Side-chain swaps in a minibinder against nuclear transport factor 2 from Bdelloidea

Target: MSDFKAIGKAFIDFYYNKFDTGPRDGVAALYEPVNGMMNFNNSDFAKGAQQIAEKLRSLTFQTISHTVSTMDIQPTYDNCILIVVTGALKADNDPPMQFTETFLLRCINNSWLVINNVFRLILHG

Starting binder: MEHYVILLFQYAAMDIADLNPKDAKKMTKAYEKIKKKFEKSDEEDYEEIVDEGEALLDKINKLLKEERQ

Predicted starting complex, target first:
């Protein structure tokens, strides 16, 4: 798959735009609906579109903005795309916080879907 | 290139669902026209399909921003 960088970049732009500007639970449609997994700053994962949407609705901030600092995109041997992002997250009037986020994408039935996601705020001890 | 076109169609469909009904109807027509063109195309044509798909997404995003204001 020779276009993995373009796909990964377009996915990240779309994902954060939807997350930041629309109802954030709308990004659940980007996940594989049965087995897609999301960790949102927690070691426990939400699994499937329904649990993922519930988790996203439970987040209490009113406004949020993602600013991407770095983006690394790799194809996998099983035709997935691995994406690792670092950047800054601004929630409400709080100071920006550093984050990292990882996505594993697979093309399933003509849709690029997240099968794994891990999001973490970068904390200094 | 074909996998990138698939992504463009996926995102257009998702963004169209967020438009008001009148704009959604107009953008659905544009989307279907490009999709039919893609179904009949060869790899030689994919660059044109990509350009049209990206232009469609840009137009839909402008409409979404106007609705938010």
């Amino acid at each position: 798959m020779s276009d993995f960088k373009a796909i990964g970049k377009a996915f990240i732009d779309f994902y954060y735009n939807k997350f930041d500007t629309g109802p954030r639970d709308g990004v659940a449609a980007l996940y594989e609906p049965v087995n897609g997994m999301m960790n949102f700053n927690n070691s426990d994962f939400a699994k499937g579109a329904q649990q993922i949407a519930e988790k996203l609705r439970s987040l209490t901030f009113q406004t949020i903005s993602h600013t991407v600092s770095t983006m690394d995109i790799q194809p996998t041997y099983d035709n997935c795309i691995l994406i690792v992002v670092t950047g800054a997250l601004k929630a409400d009037n709080d100071p920006p916080m550093q984050f990292t986020e990882t996505f594993l994408l697979r093309c399933i039935n003509n849709s690029w879907l997240v099968i794994n996601n891990v999001f973490r705020l970068i904390l200094h001890g | 290139m074909e996998h990138y076109v698939i992504l463009l169609f996926q995102y257009a469909a998702m963004d169209i669902a967020d438009l008001n009904p009148k704009d959604a109807k107009k953008m659905t027509k544009a989307y279907e026209k490009i999709k039919k063109k893609f179904e009949k195309s060869d790899e030689e044509d994919y660059e044109e399909i990509v350009d049209e798909g990206e232009a469609l997404l840009d137009k839909i995003n402008k409409l979404l921003k106007e609705e938010r204001q």

All structures and binding outcomes described here were computed, and none was measured experimentally.

Design 1. Q10->L/M14->D came out far behind the starting binder in the prediction, with no reliable bound arrangement. Both positions lay in the binder's first helix. Q10 had rested against target S111 and W112 and hydrogen-bonded to the W112 backbone, while M14 had covered target F14 and L30. A leucine side chain cannot make that bond, and aspartate brings charge to a nonpolar patch, so either swap could have been responsible. The starting binder remained the working design.

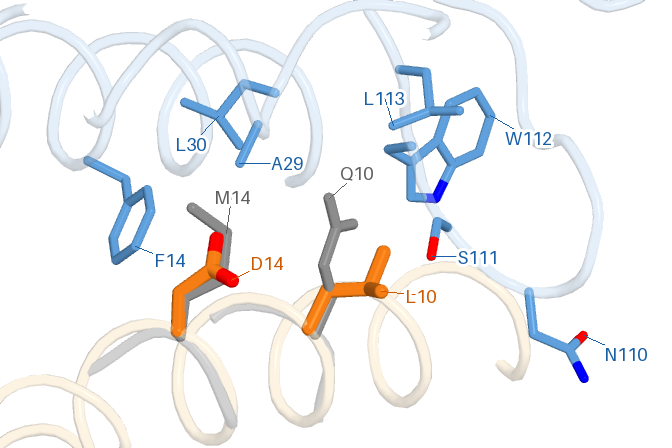
Q10->L/M14->D laid onto the earlier pose near target F14, L30, S111 and W112, with old side chains gray, new ones orange and target residues blue. Dashes in these pictures mark polar contacts in a single prediction; the discussion ignores those that don't recur across predictions.

Design 2. M1->F/M14->L was a large predicted loss, and the binder could not be placed with confidence. Binder M1, in the loop before the first helix, had made a backbone hydrogen bond to target D3, and M14 had lain against target F14 and L30. Both replacements were hydrophobic, which pointed to shape more than polarity, but their effects could not be separated here.

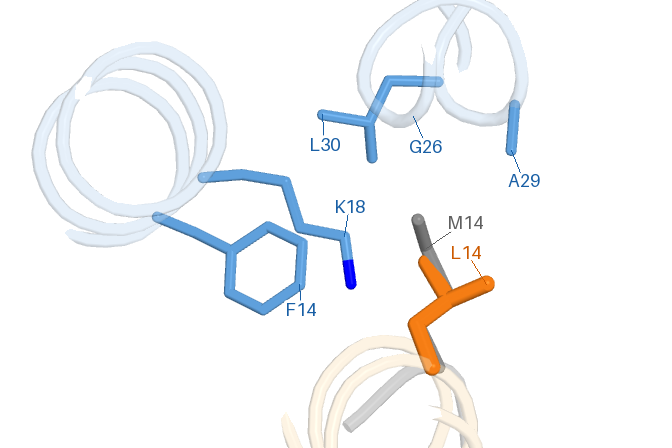
M14->L with target F14, A29 and L30.

Design 3. H3->G/K65->D came out ahead in the prediction and became the working design. Near the start of the first helix, binder H3 had touched target M1 and W112 and made a backbone hydrogen bond to W112. Glycine gave up the side-chain contacts, kept that bond and added a backbone bond to target D3. Position 65, in the binder's third helix, had no persistent target contact as either lysine or aspartate. Removing the histidine ring may have let the backbone settle closer, although the charge reversal could also have contributed.

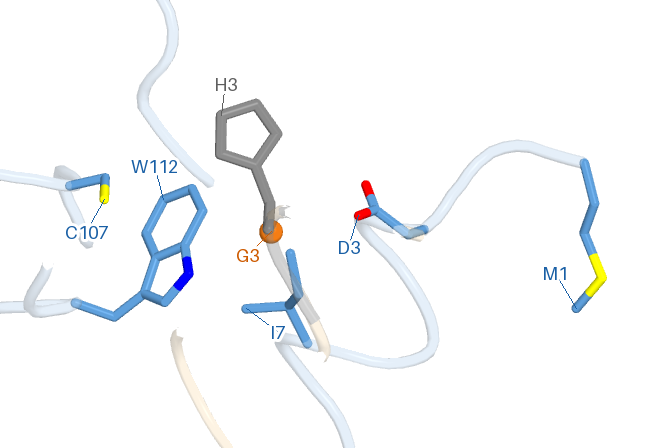
H3->G with target M1, D3, I7 and W112.

Design 4. Y11->L was a predicted gain and was carried forward. Binder Y11 had leaned on the target's helical residues F11 and F14. Leucine kept only the contact with F14, but binder L7, one turn away, now reached target F11. The smaller side chain probably left room for its neighbour to seat more fully, while still offering a nonpolar surface to F14.

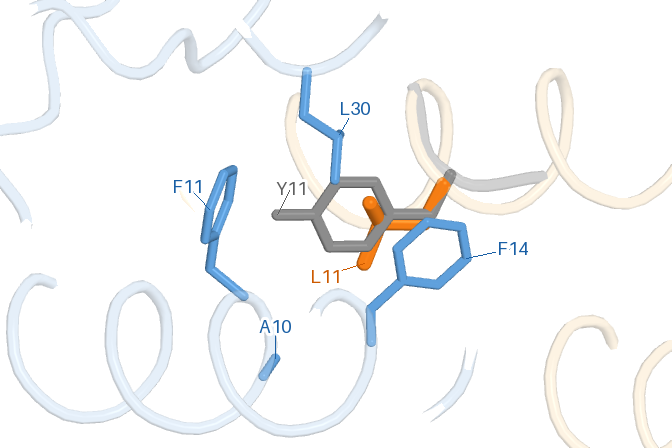
Y11->L with target A10, F11, F14 and L30.

Design 5. Q10->S/L11->A gave a far poorer predicted binder than the working design, without a dependable pose. Both swaps shortened side chains in the middle of the binding helix. Serine was probably too short to replace the glutamine's hydrogen bond to the target W112 backbone, and alanine would cover much less of target F14 than leucine had. Either change might have been enough.

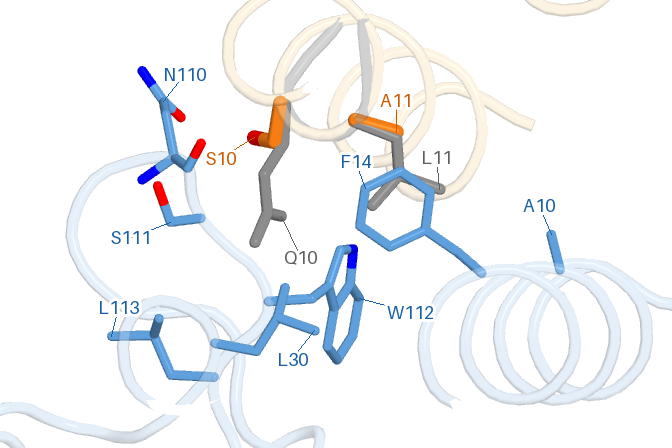
Q10->S/L11->A laid onto the earlier pose near target F14, S111 and W112.

Design 6. L7->F was predicted to be very harmful. Like the leucine, the phenylalanine touched target I7, A10, F11 and W112, and new contacts formed from binder L11 to target A10 and from binder R68 to the target G22 backbone. However, the backbone hydrogen bonds from binder G3 to target W112 and from binder Y4 to target D3 disappeared, as did the packing of binder Q10 against W112. The ring seemed to fit only by displacing the start of the helix.

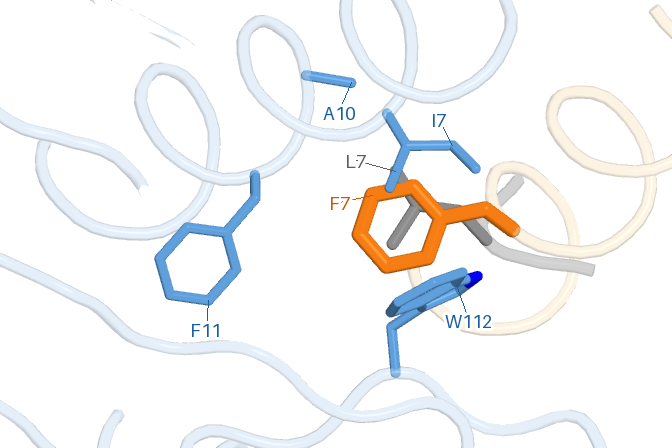
L7->F with target I7, A10, F11 and W112.

Design 7. G3->M/D18->G fell behind the working design in the prediction. Methionine kept the backbone bond to target W112 and added side-chain contact with C107 and W112, but binder Y4 lost its backbone bond to target D3. Further along the helix, glycine removed the salt bridge between binder D18 and target K18. The added nonpolar contact apparently did not make up for these changes, though neither swap was tested alone.

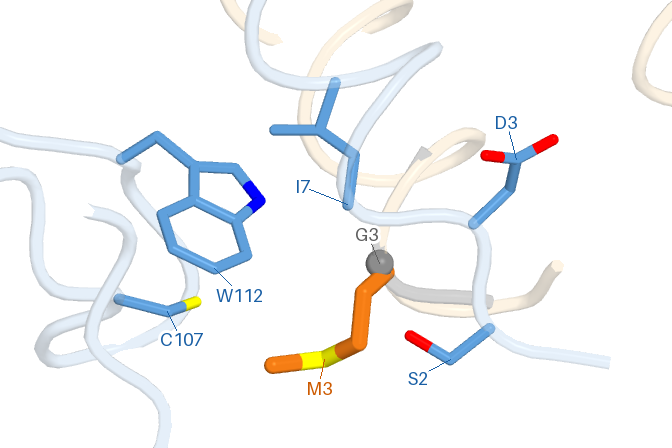
G3->M with target D3, I7, C107 and W112.

Design 8. L7->P/Q10->E produced a large predicted loss and no credible complex. Binder L7 had filled the space among target I7, A10, F11 and W112, and proline would both vacate much of it and strain the helix. Glutamate resembles glutamine in shape but, when charged, cannot donate a side-chain hydrogen bond, so it may not have suited the target W112 backbone.

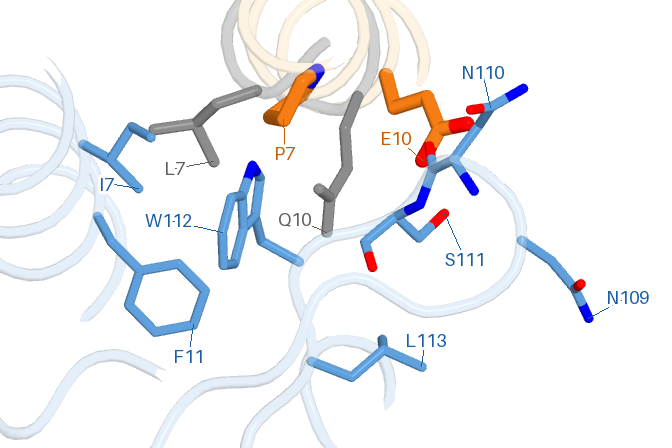
L7->P/Q10->E laid onto the earlier pose near target I7, F11, S111 and W112.

Design 9. K62->A was predicted to be harmless, with no clear benefit, and was not kept. The position lay in the binder's third helix, and neither lysine nor alanine made a lasting contact with the target. Alanine suits helices, so an unchanged result away from the interface was unsurprising.

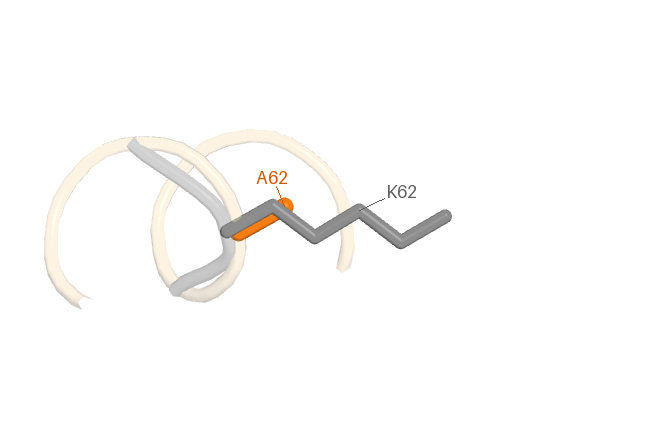
K62->A, with no target residue close enough to be drawn.

Design 10. G3->E/I6->R was a poorer predicted binder. Glutamate only grazed target D3, I7, N79 and W112, and the backbone bond that glycine had made to W112 was gone. Binder I6 had touched target C107 and N110 in the working design, whereas arginine kept only N110. Binder Y4 also lost its bond to target D3, and binder L7 drew away from target A10 and F11. An acidic side chain near target D3 may have unsettled this end of the helix, but the arginine's share was unknown.

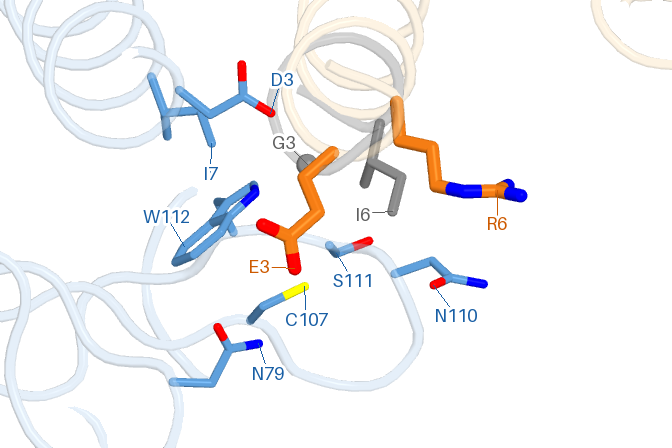
G3->E/I6->R with target D3, I7, C107, N110 and W112.

Design 11. G3->I/M14->F came out far behind in the prediction, and no trustworthy pose emerged. Isoleucine added a branched side chain where the binder's backbone had bonded to target W112. Phenylalanine put a rigid ring where flexible methionine had adapted to target F14 and L30. Crowding at either site was a plausible cause.

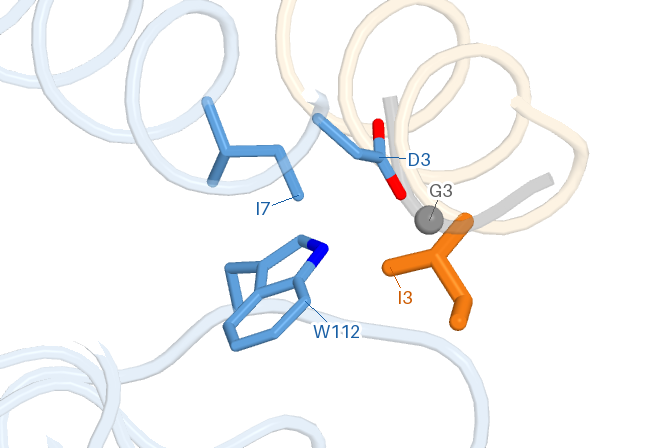
G3->I laid onto the earlier pose near target D3, I7 and W112.

Design 12. M1->A/G3->V was predicted to be strongly harmful. Alanine preserved the backbone bond to target D3, and valine preserved the one to target W112 while adding contact with I7 and W112. Yet binder Y4 lost its bond to D3, and binder L7 no longer reached target A10 or F11. The same losses had accompanied glutamate at position 3, suggesting that a side chain there could lever L7 out of place, although a role for M1->A was not excluded.

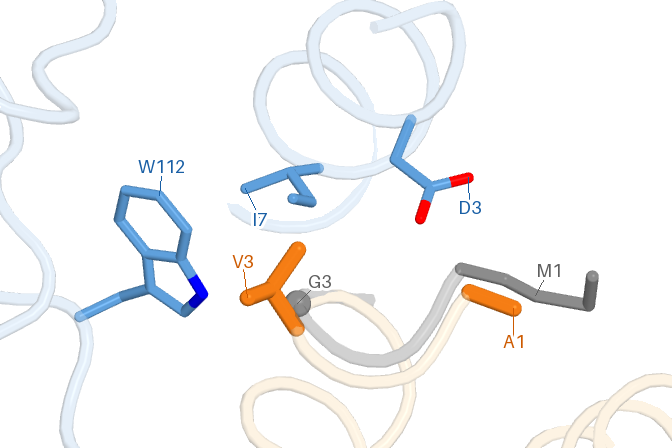
M1->A/G3->V with target D3, I7 and W112.

Design 13. M14->L, this time alone, left the prediction essentially unchanged and was not adopted. Leucine lay against target F14 and L30 just as methionine had. This patch therefore appeared to accept either medium-sized aliphatic side chain, at least in the working design.

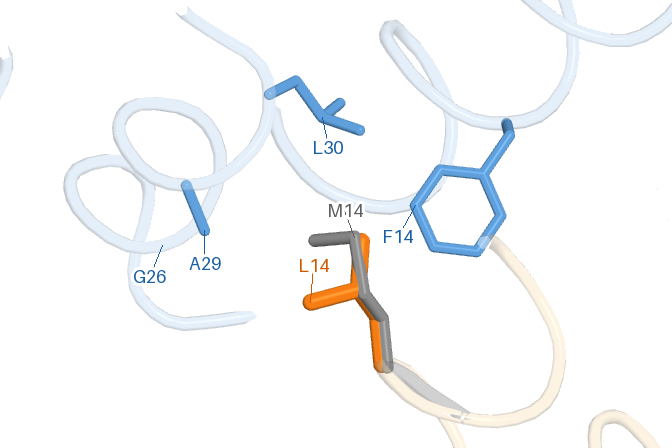
M14->L with target F14, G26, A29 and L30.

Design 14. M1->F alone was a predicted loss. The backbone hydrogen bond from binder M1 to target D3 gave way to a marginal contact with that residue, perhaps because the ring shifted the binder's terminus. Together with design 13, this made M1->F the likelier liability in design 2. The loss was smaller here, however, and the earlier pair had been made in the starting sequence.

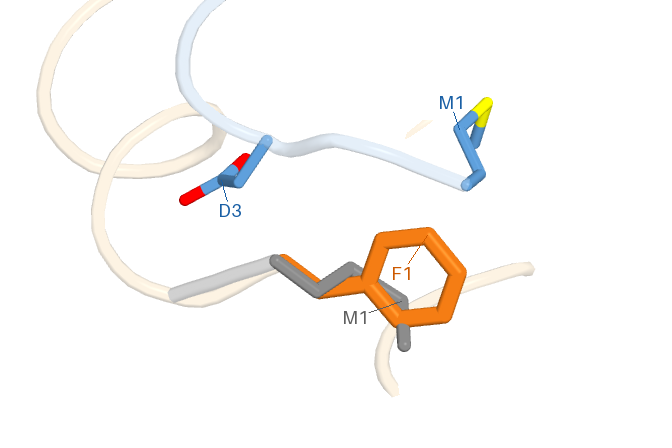
M1->F with target M1 and D3.

Design 15. L7->V gave a much poorer predicted binder. Valine still touched target I7 and W112 but lost A10 and F11, and a new contact between binder L11 and target A10 did not compensate. Valine is shorter than leucine and less favorable in a helix, and it probably left the hydrophobic site underfilled.

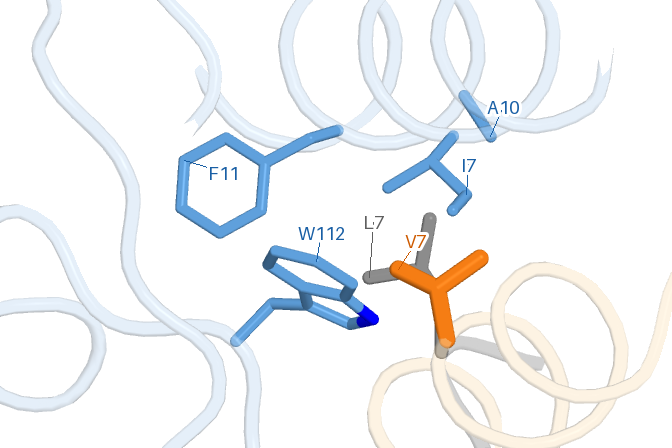
L7->V with target I7, A10, F11 and W112.

Design 16. L7->M came out behind in the prediction, though by less than valine or phenylalanine. Methionine reached target I7, F11 and W112 but not A10, which binder L11 touched instead. Its length seemed sufficient, while its unbranched chain probably matched the site less closely than leucine's forked end.

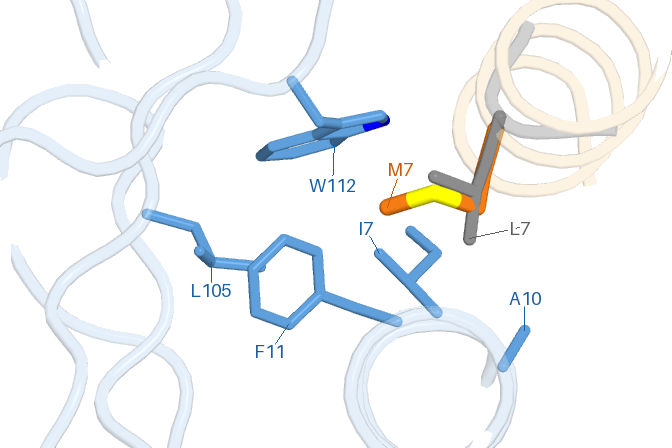
L7->M with target I7, A10, F11 and W112.

Design 17. E2->Q/D18->F was predicted to be harmful. Binder position 2 only brushed target D3, whether as glutamate or glutamine. At position 18, the salt bridge to target K18 was lost and phenylalanine found no stable partner. Losing the charge pair was the more likely explanation, consistent with design 7, although both designs carried a second swap.

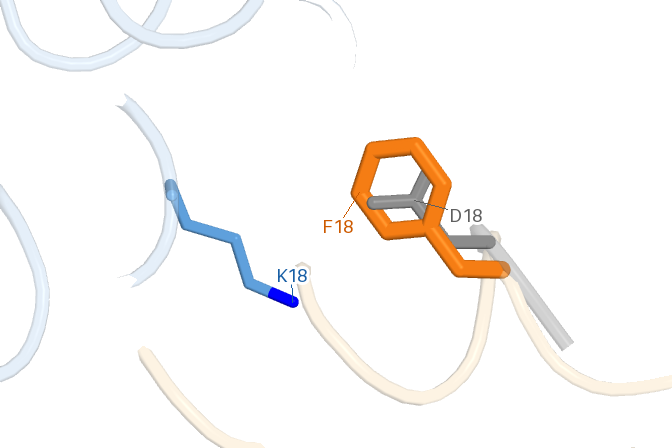
D18->F with target K18.

Design 18. L7->R led to a large predicted loss, leaving the binder without a convincing position on the target. Leucine had been surrounded by target I7, A10, F11 and W112. Arginine would bring a long, charged side chain into that nonpolar setting, where shedding its water would probably be costly.

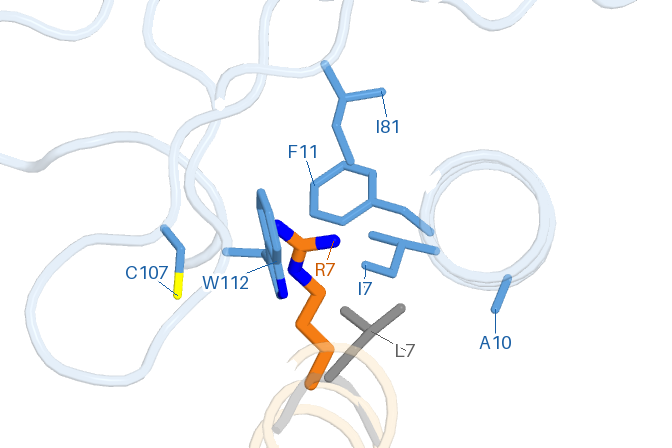
L7->R laid onto the earlier pose near target I7, A10, F11 and W112.

Design 19. I6->H/G53->L was a better predicted binder and became the working design. Histidine kept the contact with the target's loop residue N110 but lost the one isoleucine had made with C107. Position 53, in the binder's third helix, did not engage the target before or after. These contacts did not explain the gain. Histidine may have suited the polar loop, or replacing glycine with leucine may have steadied the binder's own helix.

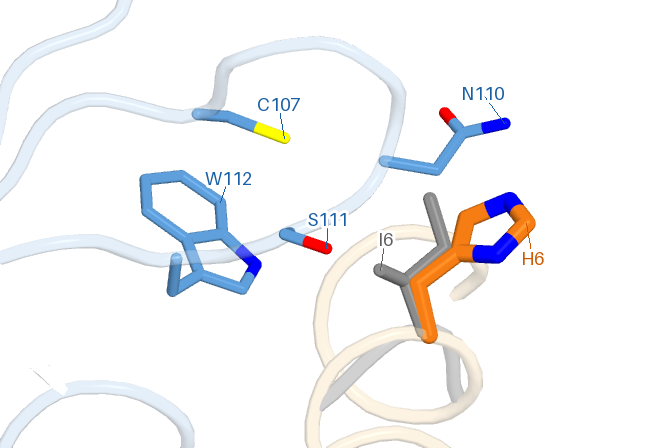
I6->H with target C107, N110, S111 and W112.

Design 19 was the best overall and came out far ahead of the starting binder in the prediction, with a confidently modelled interface. It carried H3->G/I6->H/Y11->L/G53->L/K65->D.

Final binder: MEGYVHLLFQLAAMDIADLNPKDAKKMTKAYEKIKKKFEKSDEEDYEEIVDELEALLDKINKLLDEERQ

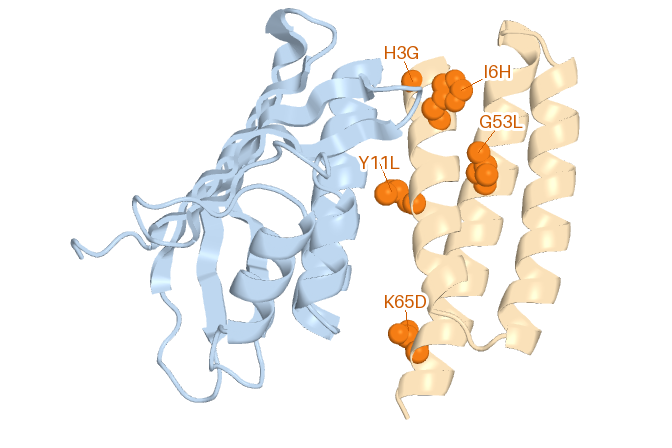
The final complex, with the target pale blue, the binder pale orange and the side chains that differ from the start shown as orange spheres.

Overall, the predictions favored a single binder helix presenting closely fitted aliphatic side chains, with polar anchors along its length. Binder position 7 needed leucine against target I7, A10, F11 and W112, as aromatic, shorter, unbranched and charged replacements all fared worse. Leucine was preferred to tyrosine at binder position 11, beside target F14. Methionine or leucine served at binder position 14, against target F14 and L30, and the final methionine also reached A29.

Among the polar anchors, the predictions favored keeping binder Q10 for its hydrogen bond to the target W112 backbone and binder D18 for its salt bridge to target K18, though both were changed only in paired swaps. Binder D15 also paired with K18, and binder Y4 lay against target A6 and I7, but neither was varied. At the start of the helix, the best design had methionine at position 1, glycine at 3 and histidine at 6, with backbone bonds from binder M1 and Y4 to target D3 and from binder G3 to target W112. The predictions argued against phenylalanine at position 1 and, less directly, against a side chain at 3 or an acidic or aromatic residue at 14. They also gave no reason to pursue extra contacts that came at the expense of those backbone bonds or the fit of binder L7.